Side-chain swaps in an antibody Fv modelled against a putative phage tail assembly chaperone

The target is a putative phage tail assembly chaperone from Escherichia coli.

Target sequence: MTFIPTVKAYNDLQNDFMPDNKIAPLKNYLRRIVIKEHRDLLNQLLEKPGMPASLATAVNNEFVPEVEITVKK

Starting Fv, numbered sequentially along each chain: VH: EVQLVESGGGLVQPGGSLRLSCAASGFTSDRSVTHWVRQAPGKGLEWVAGIYHPNGKTYYADSVKGRFTISADTSKNTAYLQMNSLRAEDTAVYYCARGEGLRLMVVIYWGQGTLVTVSS VL: DIQMTQSPSSLSASVGDRVTITCRASQDVLTFLAWYQQKPGKAPKLLISWASRLDSGVPSRFSGSGSGTDFTLTISSLQPEDFATYYCQQTYSTVSTFGQGTKVEIK

The two are predicted to dock like this:
């Protein structure tokens, strides 16, 4: 599954992320950065418990969180 | 430069009260949580309380709920821990701490700590 | 509250050893787990967040793994400056909790 993270999508995630609301912002972020060809597959995967956190962790490991770097996957 | 400076620790009798302060500087975003984390002498870390600055929501460990109140004054860039009905087991170094971004509940920044001693 | 249990409570190791510390949560915390290092008389230092993400400036000999309830901190080749106490923290709940700590001592 392929993601193309952007500065805008990352900033939107940070603005929505709350101590008591993490999963919905993560789902929205992943939907914003997934390539069009994988959008339906992503939506199916996001219904599995723990998948939003696991996918976001994998994407996050490709970024330096405190340094904004755009990478293509 | 990010800094957290605690103050207000000291010696207090059981049943007494004490107010801790945490002055913050060098932060570029207010989308953050200030935490209080304590450590009794020779013991491990215990998370005590947190406040999410944008909406003022507060969270407490069961061990302090009803006795401690976390608050913040955004105009002074300062957070507070009001400690009431103090017990001997509240004796600890109290760290002011902060998380931000996607690591709100993570303690990214630590102060140097302030000692609270509760004894007769 | 989510209970965090570390093991072992302490260990003795030599410079160059591979050290493994485990952390178990009483309920699912997904990948929301952090690791800290603390030396005597100092405030703790963040090592890892999100179970596996190294904080900036942390040496690559540190690594974290796991999800759900079982997590591991690994030091691939222990250095003299790594003798310290290590704590895990679940960052899932709005009421956060730490493990009891693991002291790593010189053998």
């Amino acid at each position: 599954m392929t993601f193309i993270p952007t500065v805008k999508a990352y900033n939107d995630l940070q603005n929505d992320f709350m101590p008591d609301n993490k999963i919905a912002p993560l789902k929205n972020y992943l939907r914003r950065i997934v390539i069009k060809e994988h959008r339906d597959l992503l939506n199916q995967l996001l219904e599995k418990p723990g998948m939003p956190a696991s996918l976001a962790t994998a994407v996050n490991n490709e970024f330096v969180p405190e340094v904004e770097i755009t990478v293509k996957k | 430069e990010v800094q957290l400076v605690e103050s207000g620790g000291g010696l207090v009798q059981p049943g007494g009260s004490l107010r801790l302060s945490c002055a913050a500087s060098g932060f570029t975003s207010d989308r953050s949580v200030t935490h209080w984390v304590r450590q009794a002498p020779g013991k491990g870390l215990e998370w005590v309380a947190g406040i999410y600055h944008p909406n003022g929501k507060t969270y407490y460990a069961d061990s302090v709920k009803g006795r401690f109140t976390i608050s913040a004054d955004t105009s002074k860039n300062t957070a507070y821990l009001q400690m009431n009905s103090l017990r001997a087991e509240d004796t600890a170094v109290y760290y002011c701490a902060r998380g931000e971004g996607l690591r709100l509940m993570v303690v990214i920044y630590w102060g140097q700590g302030t000692l609270v001693t509760v004894s007769s | 509250d989510i209970q965090m249990t570390q093991s072992p409570s302490s260990l003795s190791a030599s410079v160059g050893d591979r050290v493994t510390i485990t952390c178990r949560a009483s309920q699912d915390v997904l990948t929301f787990l952090a690791w800290y290092q603390q030396k005597p008389g100092k405030a703790p230092k963040l090592l890892i967040s999100w179970a596996s993400r190294l904080d900036s400036g942390v040496p690559s000999r540190f690594s974290g793994s796991g999800s759900g309830t079982d997590f591991t901190l690994t030091i691939s080749s222990l250095q003299p400056e790594d003798f310290a106490t290590y704590y895990c923290q679940q960052t899932y709940s709005t009421v956060s909790t730490f493990g009891q700590g693991t002291k790593v001592e010189i053998k």

All structures and binding outcomes here are predictions, with no affinity measurements behind them.

The first step, heavy Leu104→Tyr, is predicted to be severely damaging. Leu104 rests against target Phe17, Met18 and Pro19, whereas the variant cannot be placed reliably on the target. The larger, rigid ring may not fit this loop, and the starting design is kept.

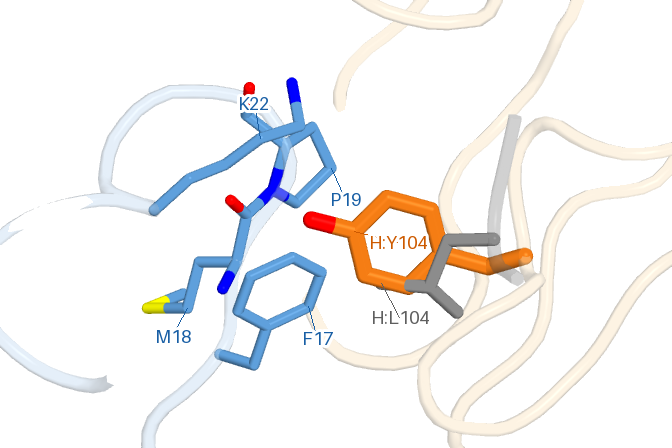
Heavy Leu104→Tyr beside target Phe17, Met18, Pro19 and Lys22, with the old side chain gray, the new one orange and the target blue. These views use one predicted model apiece and draw its polar contacts as dashes; the discussion ignores those that don't recur across predictions.

Heavy Tyr52→Phe is expected to enhance affinity. Either ring lies against target Met18 and Pro19, but with Phe, heavy Arg31 gains a hydrogen bond to the target Phe17 backbone. Removing the hydroxyl may let the binder settle more closely on this nonpolar patch. The variant becomes the best design so far.

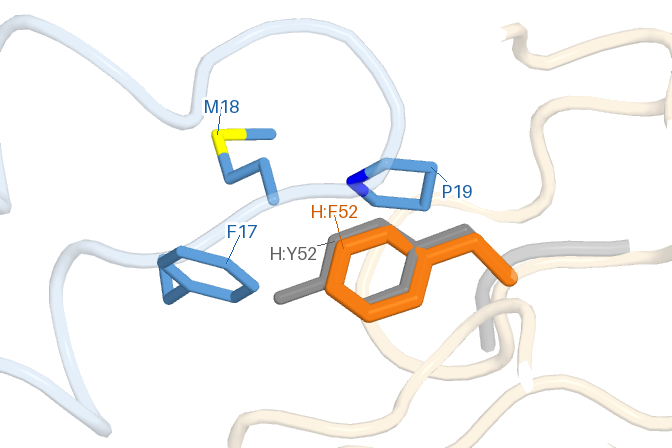
Heavy Tyr52→Phe with target Phe17, Met18 and Pro19.

Combining heavy Leu102→Val, light Leu30→Gln and light Tyr92→Phe gives a better predicted binder. The shorter Val102 gives up target Tyr10 but keeps Leu13, Gln14 and Phe17. Light Gln30 exchanges target Ile23 for Gly50 while staying on Ala53, and light Thr31 gains packing against target Thr57. Light Phe92 retains the hydrogen bond to target Lys22, which uses the binder's backbone and needs no hydroxyl. No single swap can be credited, and all three are carried forward.

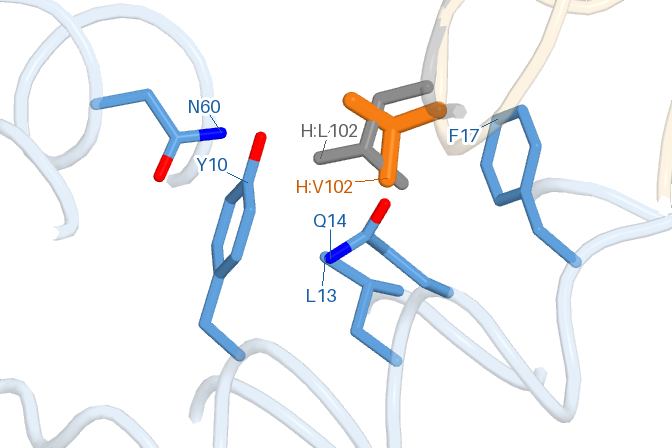
Heavy Leu102→Val with target Tyr10, Leu13, Gln14, Phe17 and Asn60.

Heavy Phe52→Tyr with light Thr31→Met and Ser52→Tyr is expected to reduce affinity sharply. Met31 touches target Ala53 and Thr57 but cannot reproduce the threonine's hydrogen bonds to them, and light Tyr52 only grazes target Asn61, the serine's bonding partner. Heavy Tyr52 keeps its packing, yet heavy Arg31 loses its bonds to the target Gln14 and Phe17 backbone. Polar contacts thus erode on both chains, which probably explains why the set is not retained.

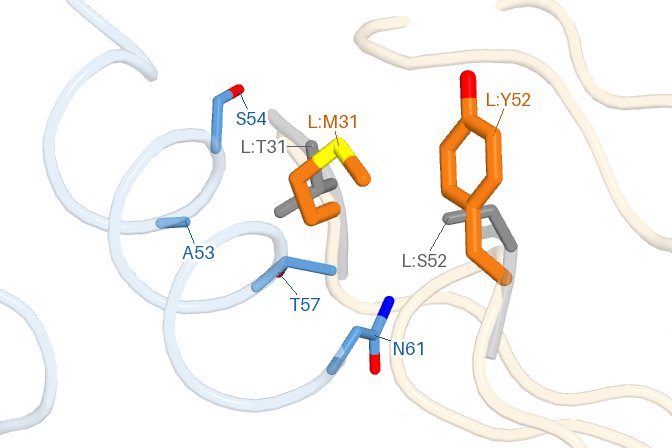
Light Thr31→Met and Ser52→Tyr with target Ala53, Ser54, Thr57 and Asn61.

Light Phe32→Gln, Ser52→Asn and Arg53→Phe together yield a much poorer predicted binder. Beforehand, Phe32 covers target Lys22, Ile23 and Ala53, Ser52 bonds to target Asn61, and Arg53 is marginal to the interface. Afterwards, no dependable binding geometry emerges. Putting a polar amide on a largely nonpolar patch is a plausible cause, although the other swaps may contribute.

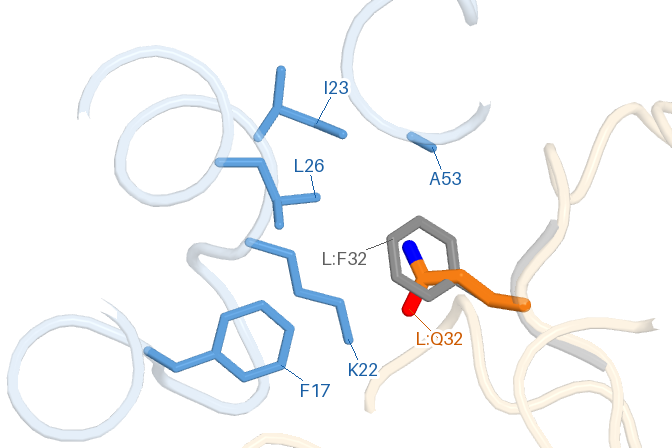
Light Phe32→Gln, laid onto the earlier design's pose, with target Phe17, Lys22, Ile23, Leu26 and Ala53.

On its own, heavy Phe52→Leu is predicted to be highly damaging. Leucine still reaches target Met18 and Pro19, and heavy Met105 gains contact with Pro19, but heavy Arg31 again loses its bonds to target Gln14 and Phe17. Since tyrosine also does worse than phenylalanine, the site seems to prefer a flat ring without a polar tip. Phe52 stays.

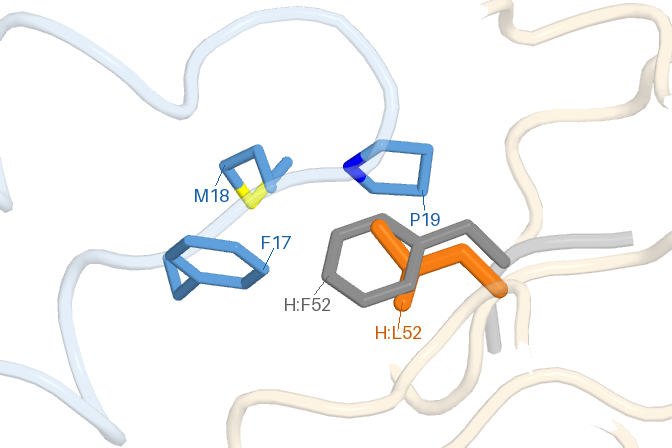
Heavy Phe52→Leu with target Phe17, Met18 and Pro19.

The next step pairs heavy Arg31→Pro with light Phe92→Tyr and is expected to reduce affinity. Arg31 donates hydrogen bonds to the backbone of target Gln14, Asn15 and Phe17, where a helix gives way to a loop. Proline has no donor and merely brushes Gln14 and Asn15. Light Tyr92 preserves the bond to target Lys22, so the missing arginine is the likelier cause. Neither swap is kept.

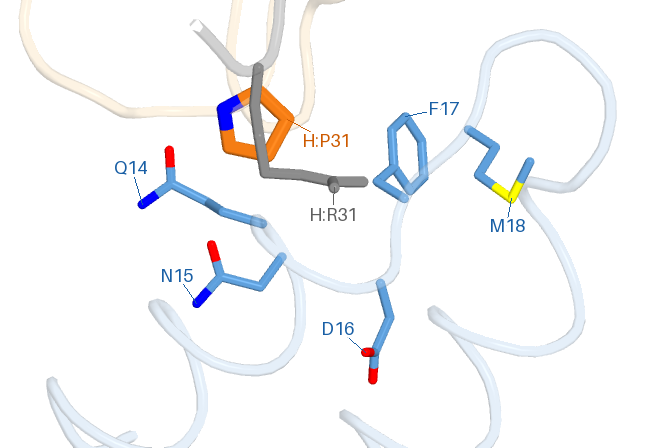
Heavy Arg31→Pro with target Gln14, Asn15, Asp16, Phe17 and Met18.

Heavy Val33→Pro together with heavy Phe52→Tyr makes a far poorer predicted binder. Position 33 hardly meets target Pro19 in either form, and Tyr52 remains on Met18 and Pro19. However, heavy Tyr59 loses its packing on Pro19, and heavy Arg31 lets go of target Gln14 and Phe17. That loss echoes the earlier return to Tyr52, though proline may also distort the binder's loop.

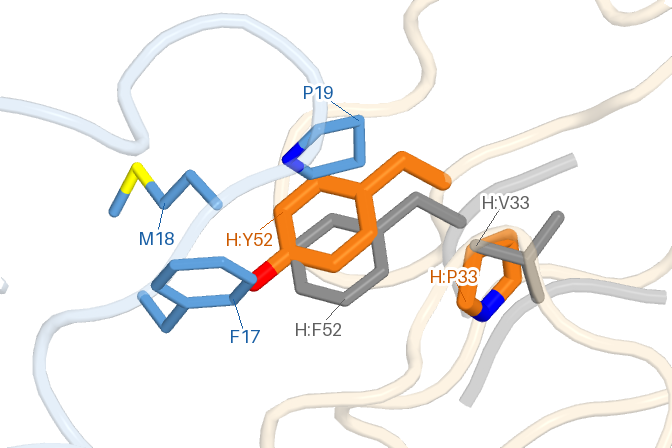
Heavy Phe52→Tyr and Val33→Pro with target Phe17, Met18 and Pro19.

Heavy Arg31→Ile, accompanied by light Phe92→Tyr, is predicted to be strongly damaging. The modelled complex is too uncertain for new contacts to be assigned. An isoleucine side chain cannot bond to the target backbone as arginine does, and because Tyr92 is compatible with a bound pose in earlier designs, suspicion falls mainly on position 31.

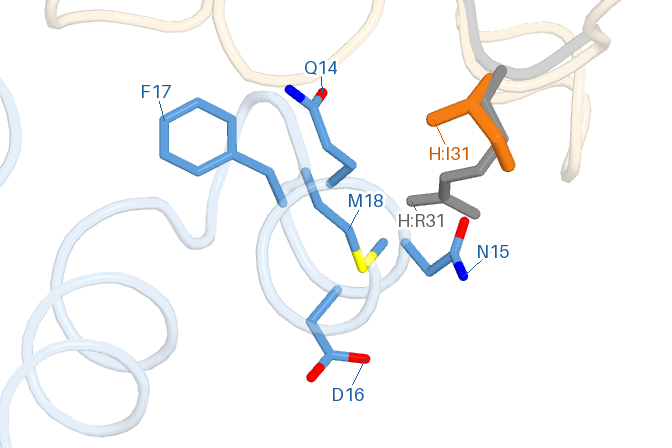
Heavy Arg31→Ile with target Gln14, Asn15, Asp16, Phe17 and Met18.

A large drop in affinity is expected from light Phe32→Leu alone. The ring spans target Lys22, Ile23 and Ala53, whereas leucine makes only glancing contact with Lys22, and neighbouring light Thr31 loses its packing on target Thr57. Hydrophobicity appears insufficient here without the ring's breadth, so Phe32 remains.

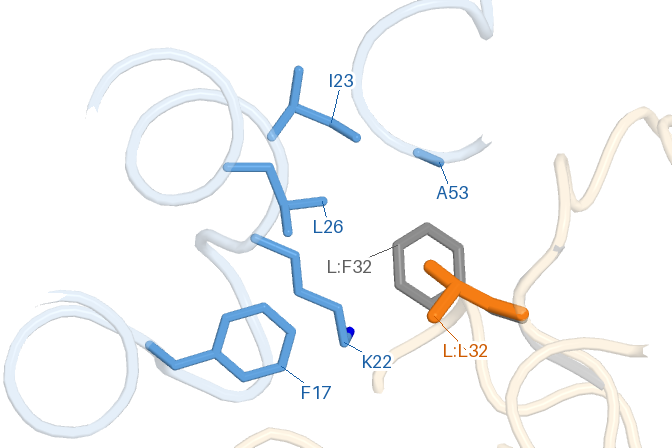
Light Phe32→Leu with target Phe17, Lys22, Ile23, Leu26 and Ala53.

With heavy Arg31→Tyr and light Trp50→Gln, the Fv is a much poorer predicted binder. The swaps remove the arginine that bonds to the target backbone and the indole that covers target Phe17, Leu26 and Thr57, and no trustworthy pose results. Either loss could be responsible, and both original residues are retained.

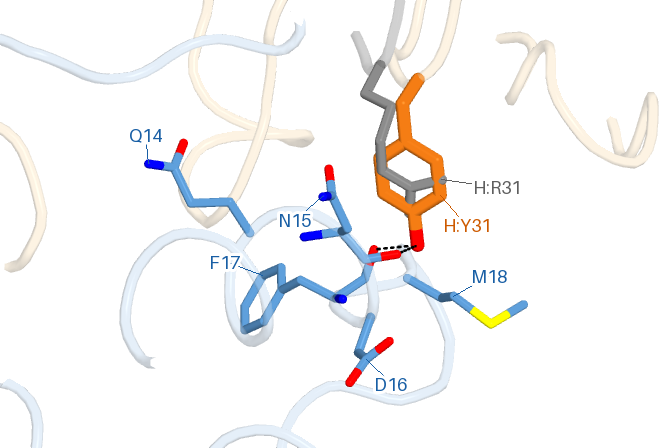
Heavy Arg31→Tyr with target Gln14, Asn15, Asp16, Phe17 and Met18.

Heavy Arg103→Tyr with heavy Leu104→Gln is predicted to be advantageous. Arg103 has no persistent partner, while Tyr103 forms a hydrogen bond to target Asn60. Gln104 keeps leucine's packing on target Phe17, Met18 and Pro19, and its slender, amide-tipped shape suits an added bond to the Phe17 backbone. Nearby, heavy Met105 gains target Pro19, light Phe32 extends to target Leu26, and light Trp50 trades Leu26 for Ala56. The new polar contacts probably help, though their shares cannot be separated. This is now the best design so far.

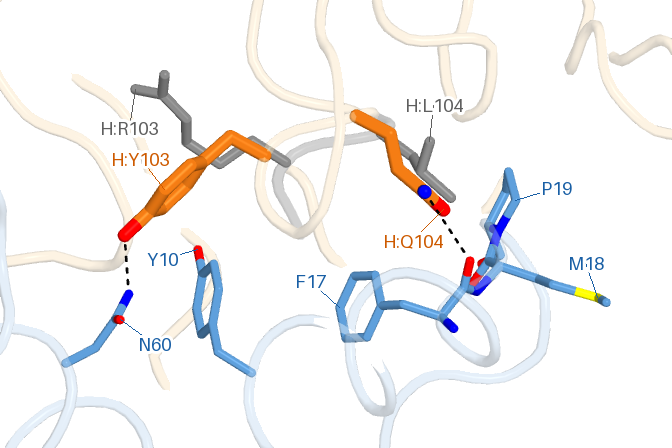
Heavy Leu104→Gln and Arg103→Tyr with target Tyr10, Phe17, Met18, Pro19 and Asn60.

Heavy Phe52→Leu, heavy Asn55→Gln and light Arg53→Leu are jointly expected to reduce affinity substantially. Heavy Leu52 holds target Pro19 but loses Met18, and Gln55 drops the asparagine's faint contact with Met18. Light Leu53 sits more firmly than arginine, against target Thr57, Asn60 and Asn61, but light Ser52 loses its bond to Asn61. Heavy Leu52 is already unfavorable alone, so the other swaps are hard to judge, and none is adopted.

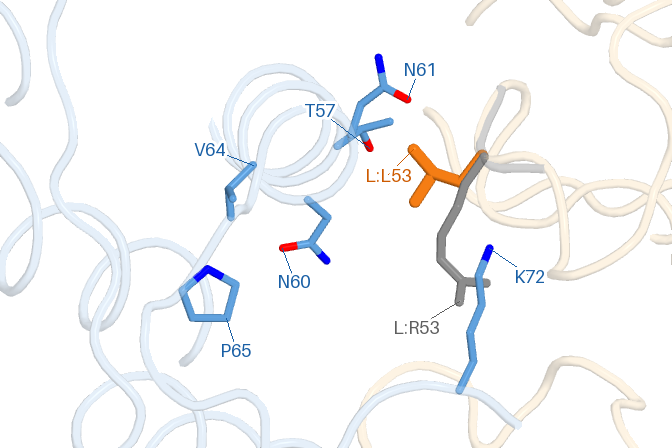
Light Arg53→Leu with target Thr57, Asn60, Asn61, Val64, Pro65 and Lys72.

Heavy Gln104→Trp is predicted to be very damaging. Tryptophan still contacts target Phe17, Met18 and Pro19 but forfeits the backbone hydrogen bond. Heavy Met105 also comes away from target Pro19, and light Phe32 from target Leu26. Taken with the tyrosine result, this suggests that the site is too tight for a large aromatic group, and Gln104 is kept.

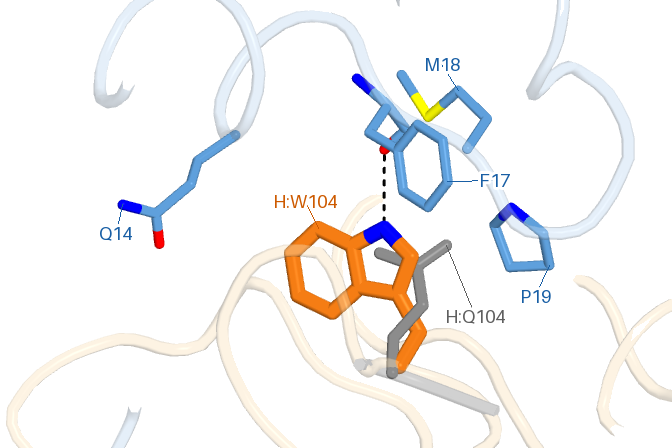
Heavy Gln104→Trp with target Gln14, Phe17, Met18 and Pro19.

Light Ser56→His is predicted to be tolerated, with essentially no change. Serine only skims target Glu68 and histidine finds no lasting partner, consistent with a position at the rim of the interface. The best design so far keeps Ser56.

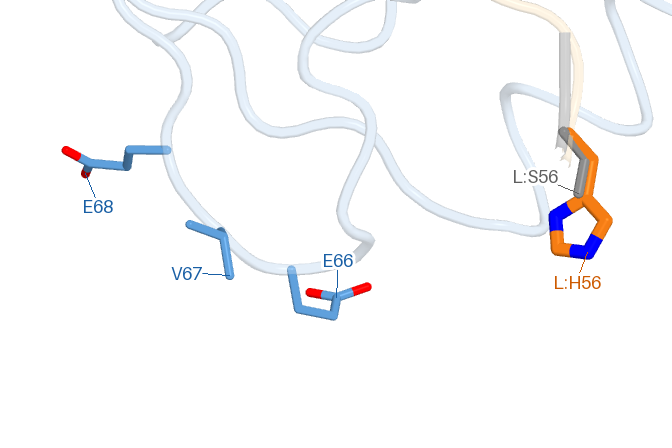
Light Ser56→His with target Glu66, Val67 and Glu68.

Heavy Val33→Met with light Thr91→Val gives a poorer predicted binder. The longer Met33 turns a slight touch on target Pro19 into full packing, Val91 stays as loosely placed by target Lys22 as threonine, and light Trp50 regains target Leu26. These contacts do not explain the decline, and the pair is dropped.

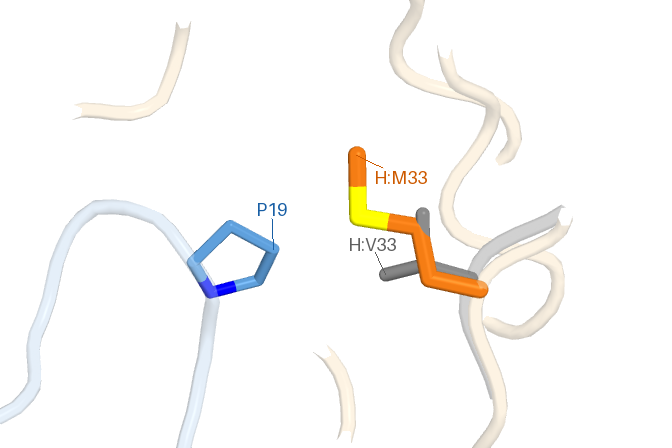
Heavy Val33→Met with target Pro19.

The best design overall carries heavy Tyr52→Phe, Leu102→Val, Arg103→Tyr and Leu104→Gln, with light Leu30→Gln and Tyr92→Phe. It is a far better predicted binder than the starting Fv, and its interface is modelled with confidence.

Final sequence: VH: EVQLVESGGGLVQPGGSLRLSCAASGFTSDRSVTHWVRQAPGKGLEWVAGIFHPNGKTYYADSVKGRFTISADTSKNTAYLQMNSLRAEDTAVYYCARGEGVYQMVVIYWGQGTLVTVSS VL: DIQMTQSPSSLSASVGDRVTITCRASQDVQTFLAWYQQKPGKAPKLLISWASRLDSGVPSRFSGSGSGTDFTLTISSLQPEDFATYYCQQTFSTVSTFGQGTKVEIK

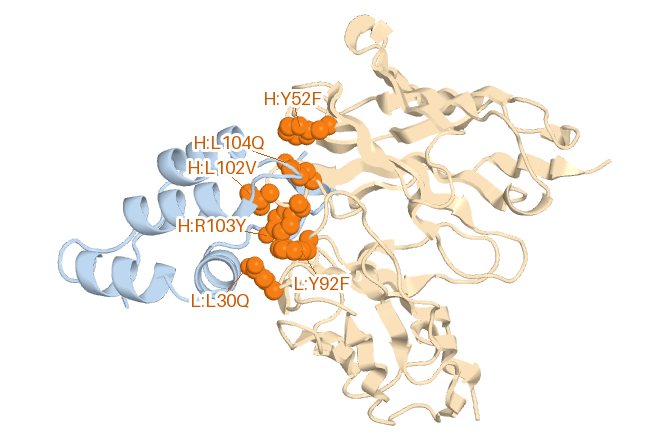
The whole final complex, with the target pale blue, the binder pale orange and side chains that differ from the start as orange spheres.

The predictions favor a binder that combines close packing with backbone hydrogen bonds around target Phe17, Met18 and Pro19. That means Phe at heavy 52, a slim polar Gln at heavy 104, and Arg at heavy 31 to reach the backbone of target Gln14, Asn15 and Phe17. Heavy Tyr59 and Met105 and light Thr94 add packing on Pro19, heavy Val102 covers target Leu13 and Phe17, and heavy Lys57 forms a salt bridge with target Asp20.

On the adjoining helices, the predictions favor broad aromatics at light 32 and 50, covering target Lys22, Ile23, Leu26, Ala53, Ala56 and Thr57. Hydroxyl groups at light Thr31, heavy Tyr103 and light Ser52 supply bonds to target Thr57, Asn60 and Asn61, respectively, although these residues and light Trp50 are varied only in combinations. The clearest choices to avoid are Tyr or Trp at heavy 104, Tyr or Leu at heavy 52 and Leu at light 32. Every design lacking heavy Arg31 is also a poorer predicted binder, and extra packing is no sure sign of a predicted gain.